Nanobody variants against an Asgard glutaredoxin family protein

The target is a glutaredoxin family protein from the Asgard group, possibly a single domain of it.

Target sequence: MHENLDFVKEDGEKNPCDIQVYALSTCGFCKRGLDFLRNNKITFRYIYVDQLKPDQRMKIKRDLRDKFEERLGFPFVVIDGGDKVLVGFTENKWKVAFLEA

Starting nanobody, numbered sequentially along the chain: QVQLVESGGGLVQAGGSLRLSCAASRRARSVFRMAWFRQAPGKEREFVAKIKLYRGTTTYGDSVKGRFTISRDNAEYLVYLQMDSLKPEDTAVYYCAAYRARLVGDDNDDPDYWGQGTQVTVSS

All structures and binding effects here, however plausible, are computed predictions rather than measurements.

The first variant is Y54N, in CDR2. In the starting design, our incumbent, Tyr54 hydrogen-bonds to target Asp18 and rests against Asp18, Asp80 and Gly81. For this variant, the predicted affinity declines sharply. Asn54 keeps Gly81 and bonds to the Asp80 backbone, but loses Asp18. New salt bridges, from binder Lys52 to target Asp83 and binder Arg55 to target Asp18, do not compensate. Asparagine probably lacks the reach and breadth to cover these target loops.

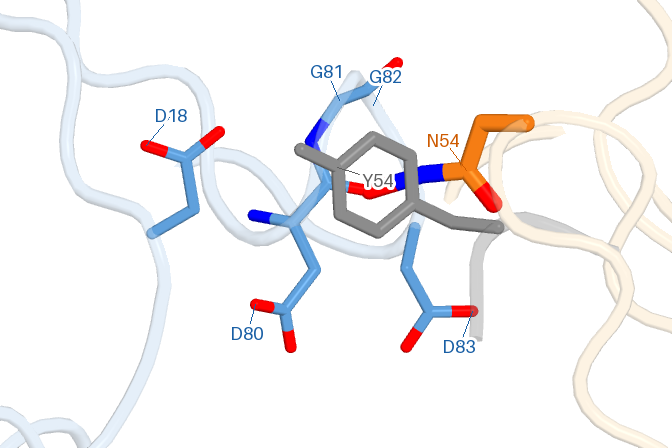
Y54N near target Asp18, Asp80 and Gly81, with the old side chain gray, the new one orange and target residues blue. In every panel, a dashed line is a polar contact in that particular model; the text follows the consensus of the predictions, so the two can differ.

Next come R29S, F32K and D106Y together. In CDR1, Arg29 grazes target Lys67, while Phe32 lies across Lys67, Phe68, Gly81, Gly82 and Asp83; Asp106 in CDR3 has no lasting contact. The computed binding is essentially unchanged, and the incumbent stays. Ser29 still grazes the target and Tyr106 stays clear. Lys32 loses target Phe68 and sits near the like-charged Lys67, but touches Gly82 and Asp83 and bonds to the Gly81 backbone. Its long, flexible chain may make a fair substitute for the ring.

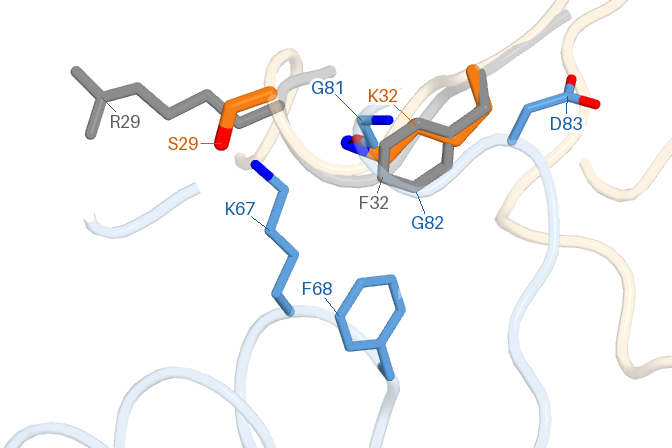
F32K and R29S beside target Lys67, Phe68 and Gly81 to Asp83.

R33Y is paired with R102K. Arg33 in CDR1 forms a salt bridge with target Asp83, close to Lys84, and Arg102 in CDR3 makes backbone hydrogen bonds with Asp83 and Val85. These edits send predicted binding far below the incumbent's. No reliable pose emerges, so there are no new contacts to read. I suspect the lost charge at 33, since lysine could preserve the backbone bonds at 102, but the edits are not separated.

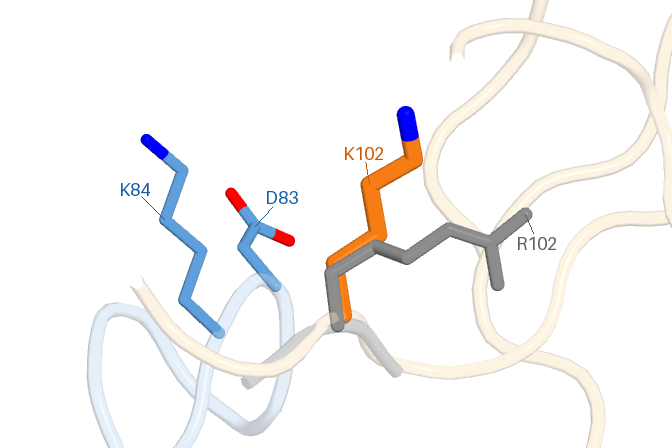
R102K with target Asp83 and Lys84.

V104L alters a CDR3 residue that pairs with the backbone of target Val85 and nestles among Lys84, Leu86, Lys93 and Ala97. Following this edit, the nanobody is expected to bind much more weakly. Leu104 keeps the backbone bond and reaches target Ile79 but loses Lys93, while binder Arg55 stops packing against target Asp80. The hollow between the target's strand and helix seems sized for valine, so a larger side chain may displace the binder.

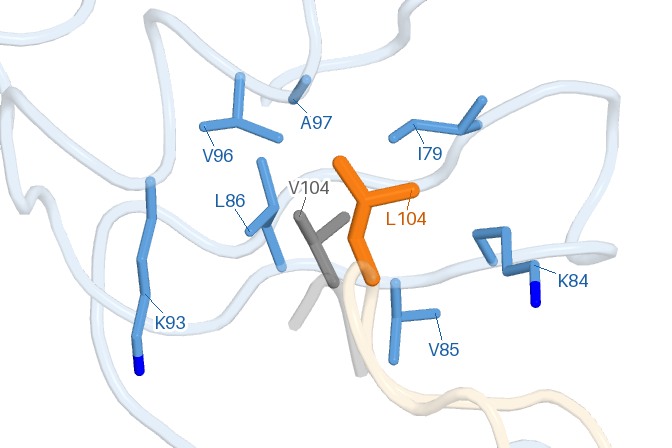
V104L among target Ile79, Lys84, Val85, Leu86, Lys93 and Ala97.

F32E puts an acid in place of the ring that spans target Lys67, Phe68 and Gly81 to Asp83. In the model, this variant behaves as a badly compromised binder. Glu32 gains a salt bridge with target Lys67 and still touches Gly82, but gives up Phe68, Gly81 and Asp83. Lysine was tolerated here alongside other edits, so the trouble is probably negative charge near target Asp83, compounded by lost packing.

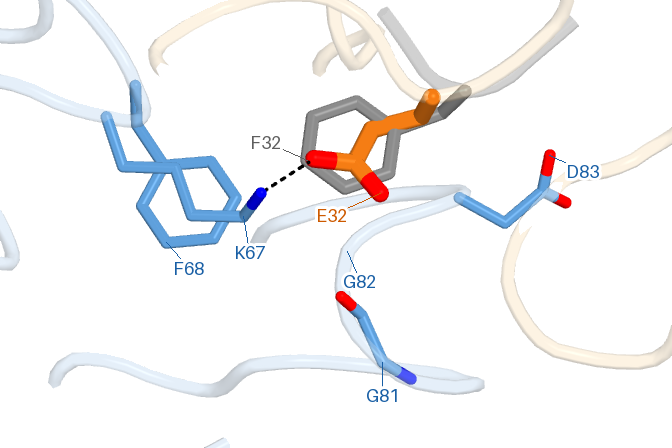
F32E beside target Lys67, Phe68 and Gly81 to Asp83.

R55N replaces the CDR2 arginine that lies against target Asp80 and forms a salt bridge with it. According to the prediction, the edit makes the binder plainly worse at holding the target. Asn55 makes no persistent contact, presumably lacking both the length and the charge to engage that aspartate. The bridge from binder Lys52 to target Asp83 appears again without rescuing the design.

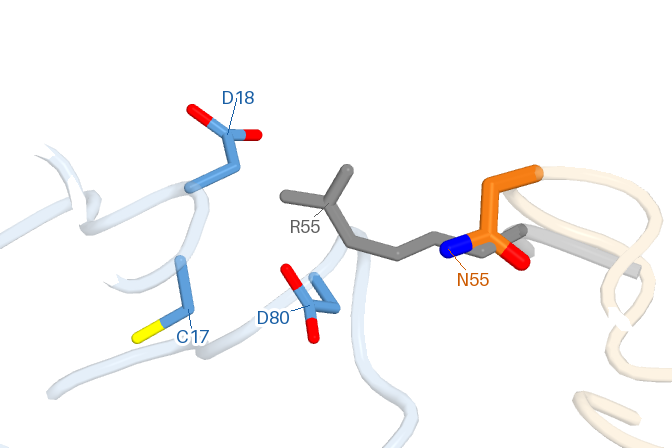
R55N near target Cys17, Asp18 and Asp80.

Y54D returns to the tyrosine covering target Asp18, Asp80 and Gly81. For this variant, the computed affinity falls steeply. Asp54 touches only Gly81, and neighboring binder Arg55 loses its bridge to target Asp80. An acid between acids is likely repelled, but neutral asparagine also fared badly, so losing the large ring may be the shared cause.

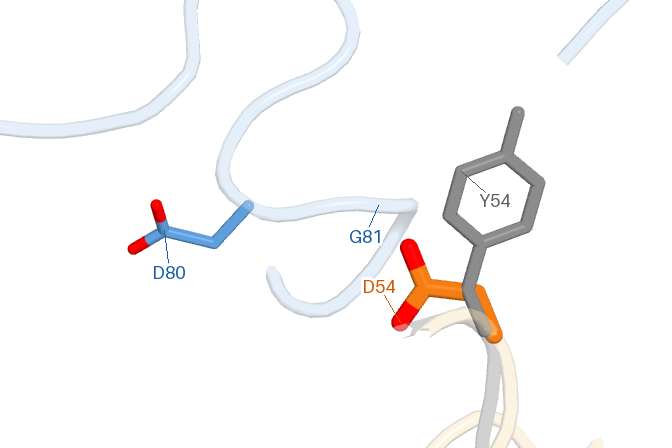
Y54D by target Asp80 and Gly81, with the old binder laid onto the new pose.

S30T comes with L103I. Ser30 in CDR1 only brushes target Lys67, and Leu103 in CDR3 leans on Glu70 and Val85. The predicted binding improves, and this variant becomes the incumbent, carrying both edits forward. Thr30 now packs against target Lys67, while Ile103 keeps Glu70 but loses Val85. Threonine's extra methyl against the lysine's hydrocarbon stem is a plausible source of the gain, though neither edit is tested alone.

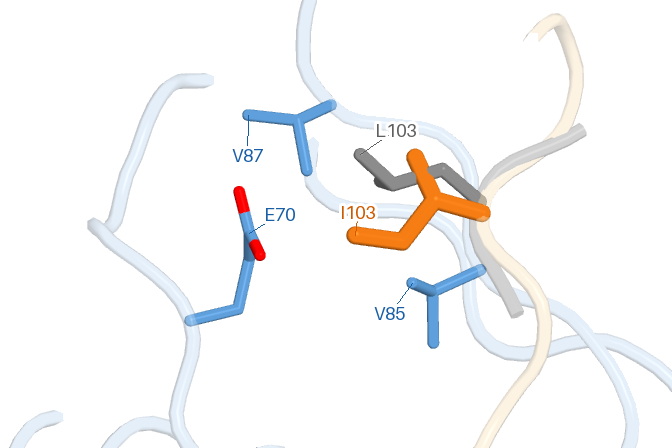
L103I with target Glu70, Val85 and Val87.

F32W enlarges the ring lying between target Lys67 and Phe68 on one side and Gly81 to Asp83 on the other. This edit puts modelled binding far below the incumbent's. The variant finds no dependable pose, so contacts cannot explain it. My inference is that the bulky, rigid indole does not fit between the target's helix and loop.

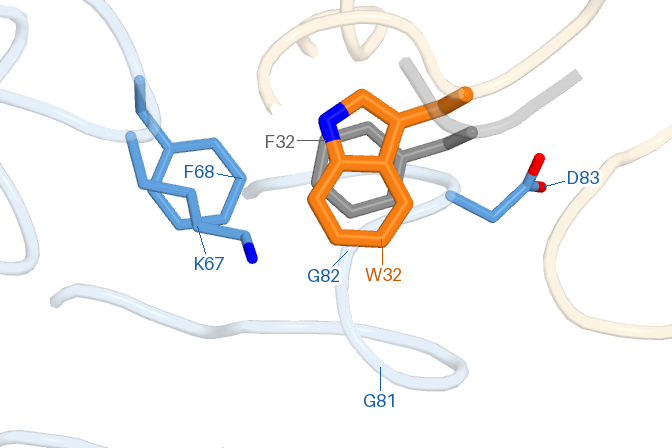
F32W with target Lys67, Phe68 and Gly81 to Asp83.

F32M, I103L and Y113K arrive together. Phe32 occupies that same space beside target Phe68, Ile103 touches Glu70, and Tyr113 in CDR3 has no sustained target contact. Following these edits, the nanobody is predicted to bind more strongly, and all three pass into the new incumbent. Met32 retains the ring's partners except Gly81, the restored Leu103 regains target Val85, and binder Val104 picks up target Val96. Lys113 remains off the interface. Flexible, nonpolar methionine may settle more easily than a ring, but the credit belongs to the set.

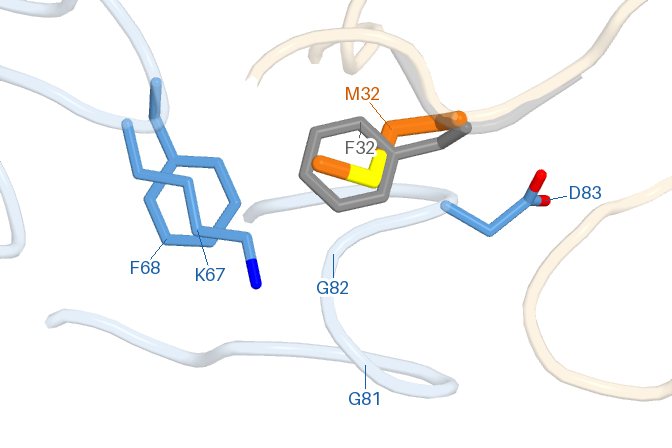
F32M beside target Lys67, Phe68 and Gly81 to Asp83.

M32A is combined with L103P. Met32 contacts target Lys67, Phe68, Gly82 and Asp83, and Leu103 contacts Glu70 and Val85. The variant behaves as a far poorer binder in the model. Ala32 reaches only Asp83, and Pro103 scarcely meets its partners. Binder Arg102 loses its backbone bond to target Asp83, and binder Val104 loses target Lys93 and Val96. Alanine probably leaves a gap, while proline may distort the CDR3 stretch that pairs with the target's strand.

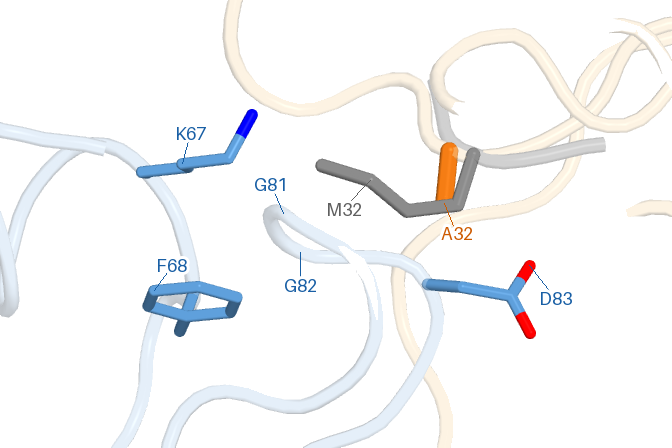
M32A beside target Lys67, Phe68 and Gly81 to Asp83.

R100V and R102L both change CDR3. In the incumbent, Arg100 lightly touches target Phe68 and Glu69, and Arg102 pairs with the backbone of Asp83 and Val85. According to the prediction, these edits make the binder much worse at holding the target. The pose changes: Leu102 bonds to the backbone of target Val87, and Val100 skims Val87 and Gly88. Trading positive charges for nonpolar groups near an acidic surface may let the loop slip along the strand.

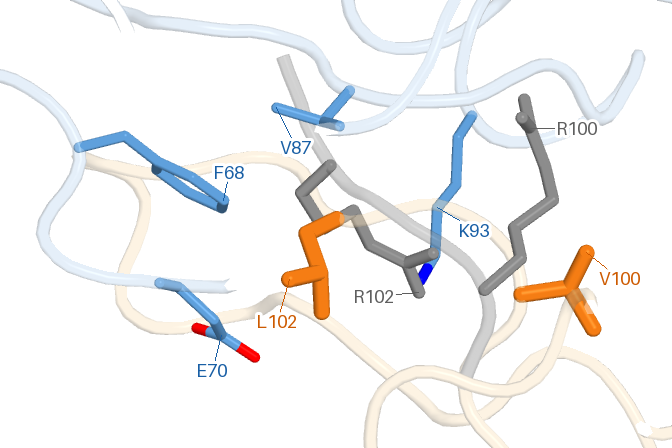
R102L and R100V near target Phe68, Glu70, Val87 and Lys93, with the old binder laid onto the new pose.

R33Y, Y54N and L103N touch every CDR. Arg33 bridges to target Asp83, Tyr54 covers Asp18, Asp80 and Gly81, and Leu103 meets Glu70 and Val85. For this variant, the expected affinity drops heavily. The model cannot place it with confidence. Y54N was already costly alone, and R33Y featured in an earlier variant with no reliable pose, so this says little about Asn103.

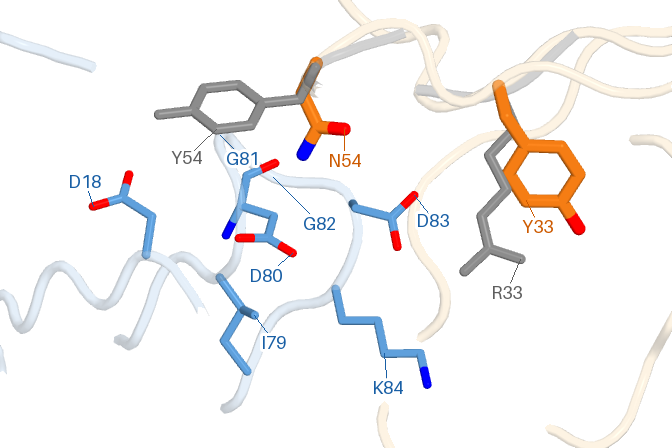
Y54N and R33Y near target Asp18 and Ile79 to Lys84, with the variant laid onto the earlier design's pose.

Next are R33N, L103E and V104I. Arg33 pairs with target Asp83, Leu103 rests on Glu70 and Val85, and Val104 sits among Lys84, Leu86, Lys93, Val96 and Ala97. The computed binding is greatly weakened relative to the incumbent. Asn33 keeps a hydrogen bond to Asp83 in place of the salt bridge, and Glu103 faces the like-charged Glu70. Ile104, much like leucine earlier, reaches target Ile79 and loses Lys93, along with Val96. Binder Arg55 also lets go of target Asp80. Poorer charge matching and crowding could both contribute.

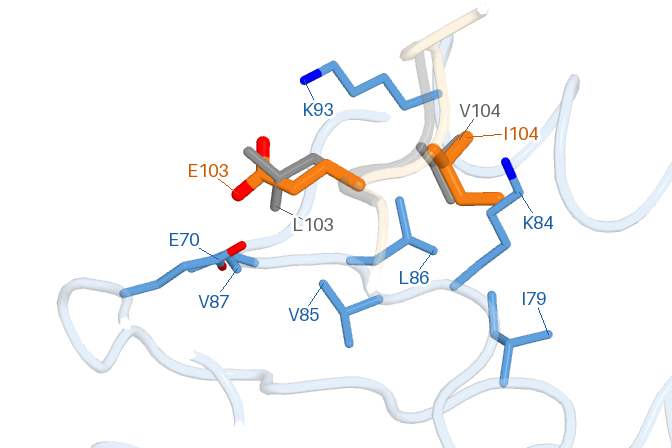
V104I and L103E with target Glu70, Ile79, Lys84 to Val87 and Lys93.

M32W and Y54K replace the methionine beside target Lys67 and Phe68 and the tyrosine over Asp18 and Asp80. These edits take predicted binding far below the incumbent's. Again there is no trustworthy pose. Tryptophan at 32 was heavily penalized by itself and could account for this, leaving the effect of Lys54 unresolved.

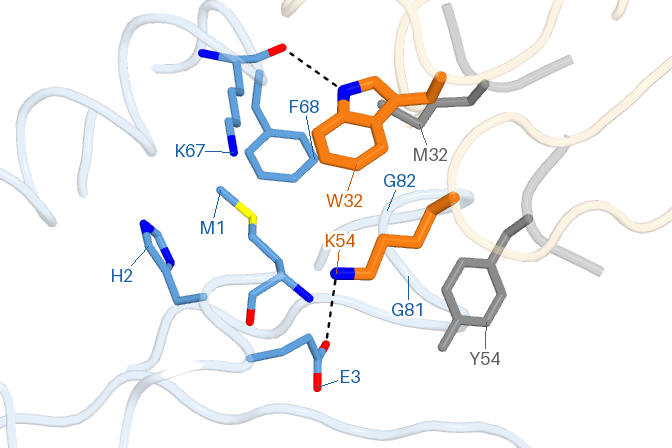
M32W and Y54K with target Met1 to Glu3, Lys67, Phe68, Gly81 and Gly82.

R29Y changes the CDR1 arginine that only grazes target Lys67. Following this edit, the nanobody is predicted to bind more strongly, and the variant becomes the incumbent. Tyr29 hydrogen-bonds to target Asp66 and packs against Asp66 and Lys67. The ring probably supplies a useful surface against the helix, since removing the charge with serine brought no gain in its earlier combination. This apparently outweighs losses in CDR3, where Arg102 gives up its backbone bond to target Asp83 and Val104 loses target Lys84 and Val96.

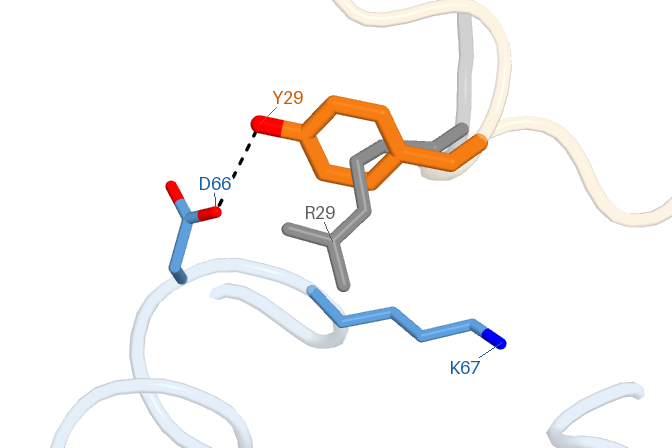
R29Y with target Asp66 and Lys67.

That variant is the best overall, carrying R29Y, S30T, F32M and Y113K. Its predicted binding is far better than the starting design's, and its interface is modelled with confidence.

Final sequence: QVQLVESGGGLVQAGGSLRLSCAASRRAYTVMRMAWFRQAPGKEREFVAKIKLYRGTTTYGDSVKGRFTISRDNAEYLVYLQMDSLKPEDTAVYYCAAYRARLVGDDNDDPDKWGQGTQVTVSS

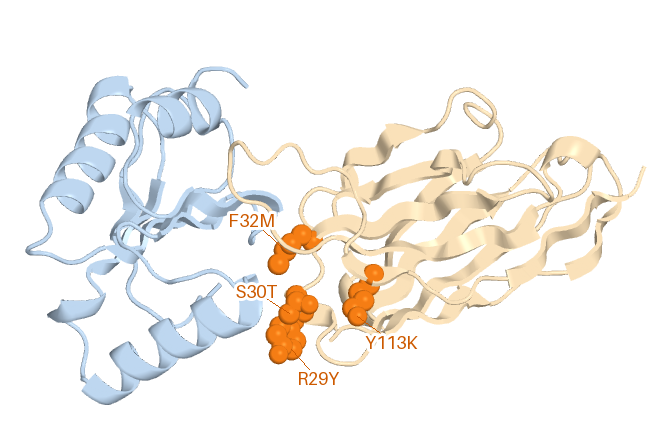
The whole final complex, with the target pale blue, the binder pale orange and side chains that differ from the start as orange spheres.

The predictions favor a binder that packs against the target's Asp66 to Phe68 helix, using tyrosine at 29 and, less certainly, threonine at 30 and methionine at 32. Phenylalanine or lysine also serves at 32, whereas tryptophan and glutamate are disfavored, and probably alanine too.

Across the target's acidic surface, they favor binder Tyr54 over Asp18 and Asp80, and binder Arg55 paired with Asp80, with short polar residues avoided at both positions. Binder Arg33 against target Asp83 looks worth keeping, although it was only changed in combinations. In the final model, binder Arg27 also bridges to target Asp66 and Glu69, and binder Arg100 to Glu69.

In CDR3, the predictions favor keeping the backbone of Arg102 and Val104 paired with target Val85, with leucine or isoleucine at 103 and nothing larger than valine at 104. Variants that put proline or an acid at 103, or replace both CDR3 arginines at 100 and 102, fare poorly. A new salt bridge alone is little encouragement, as several appear in variants predicted to bind much more weakly.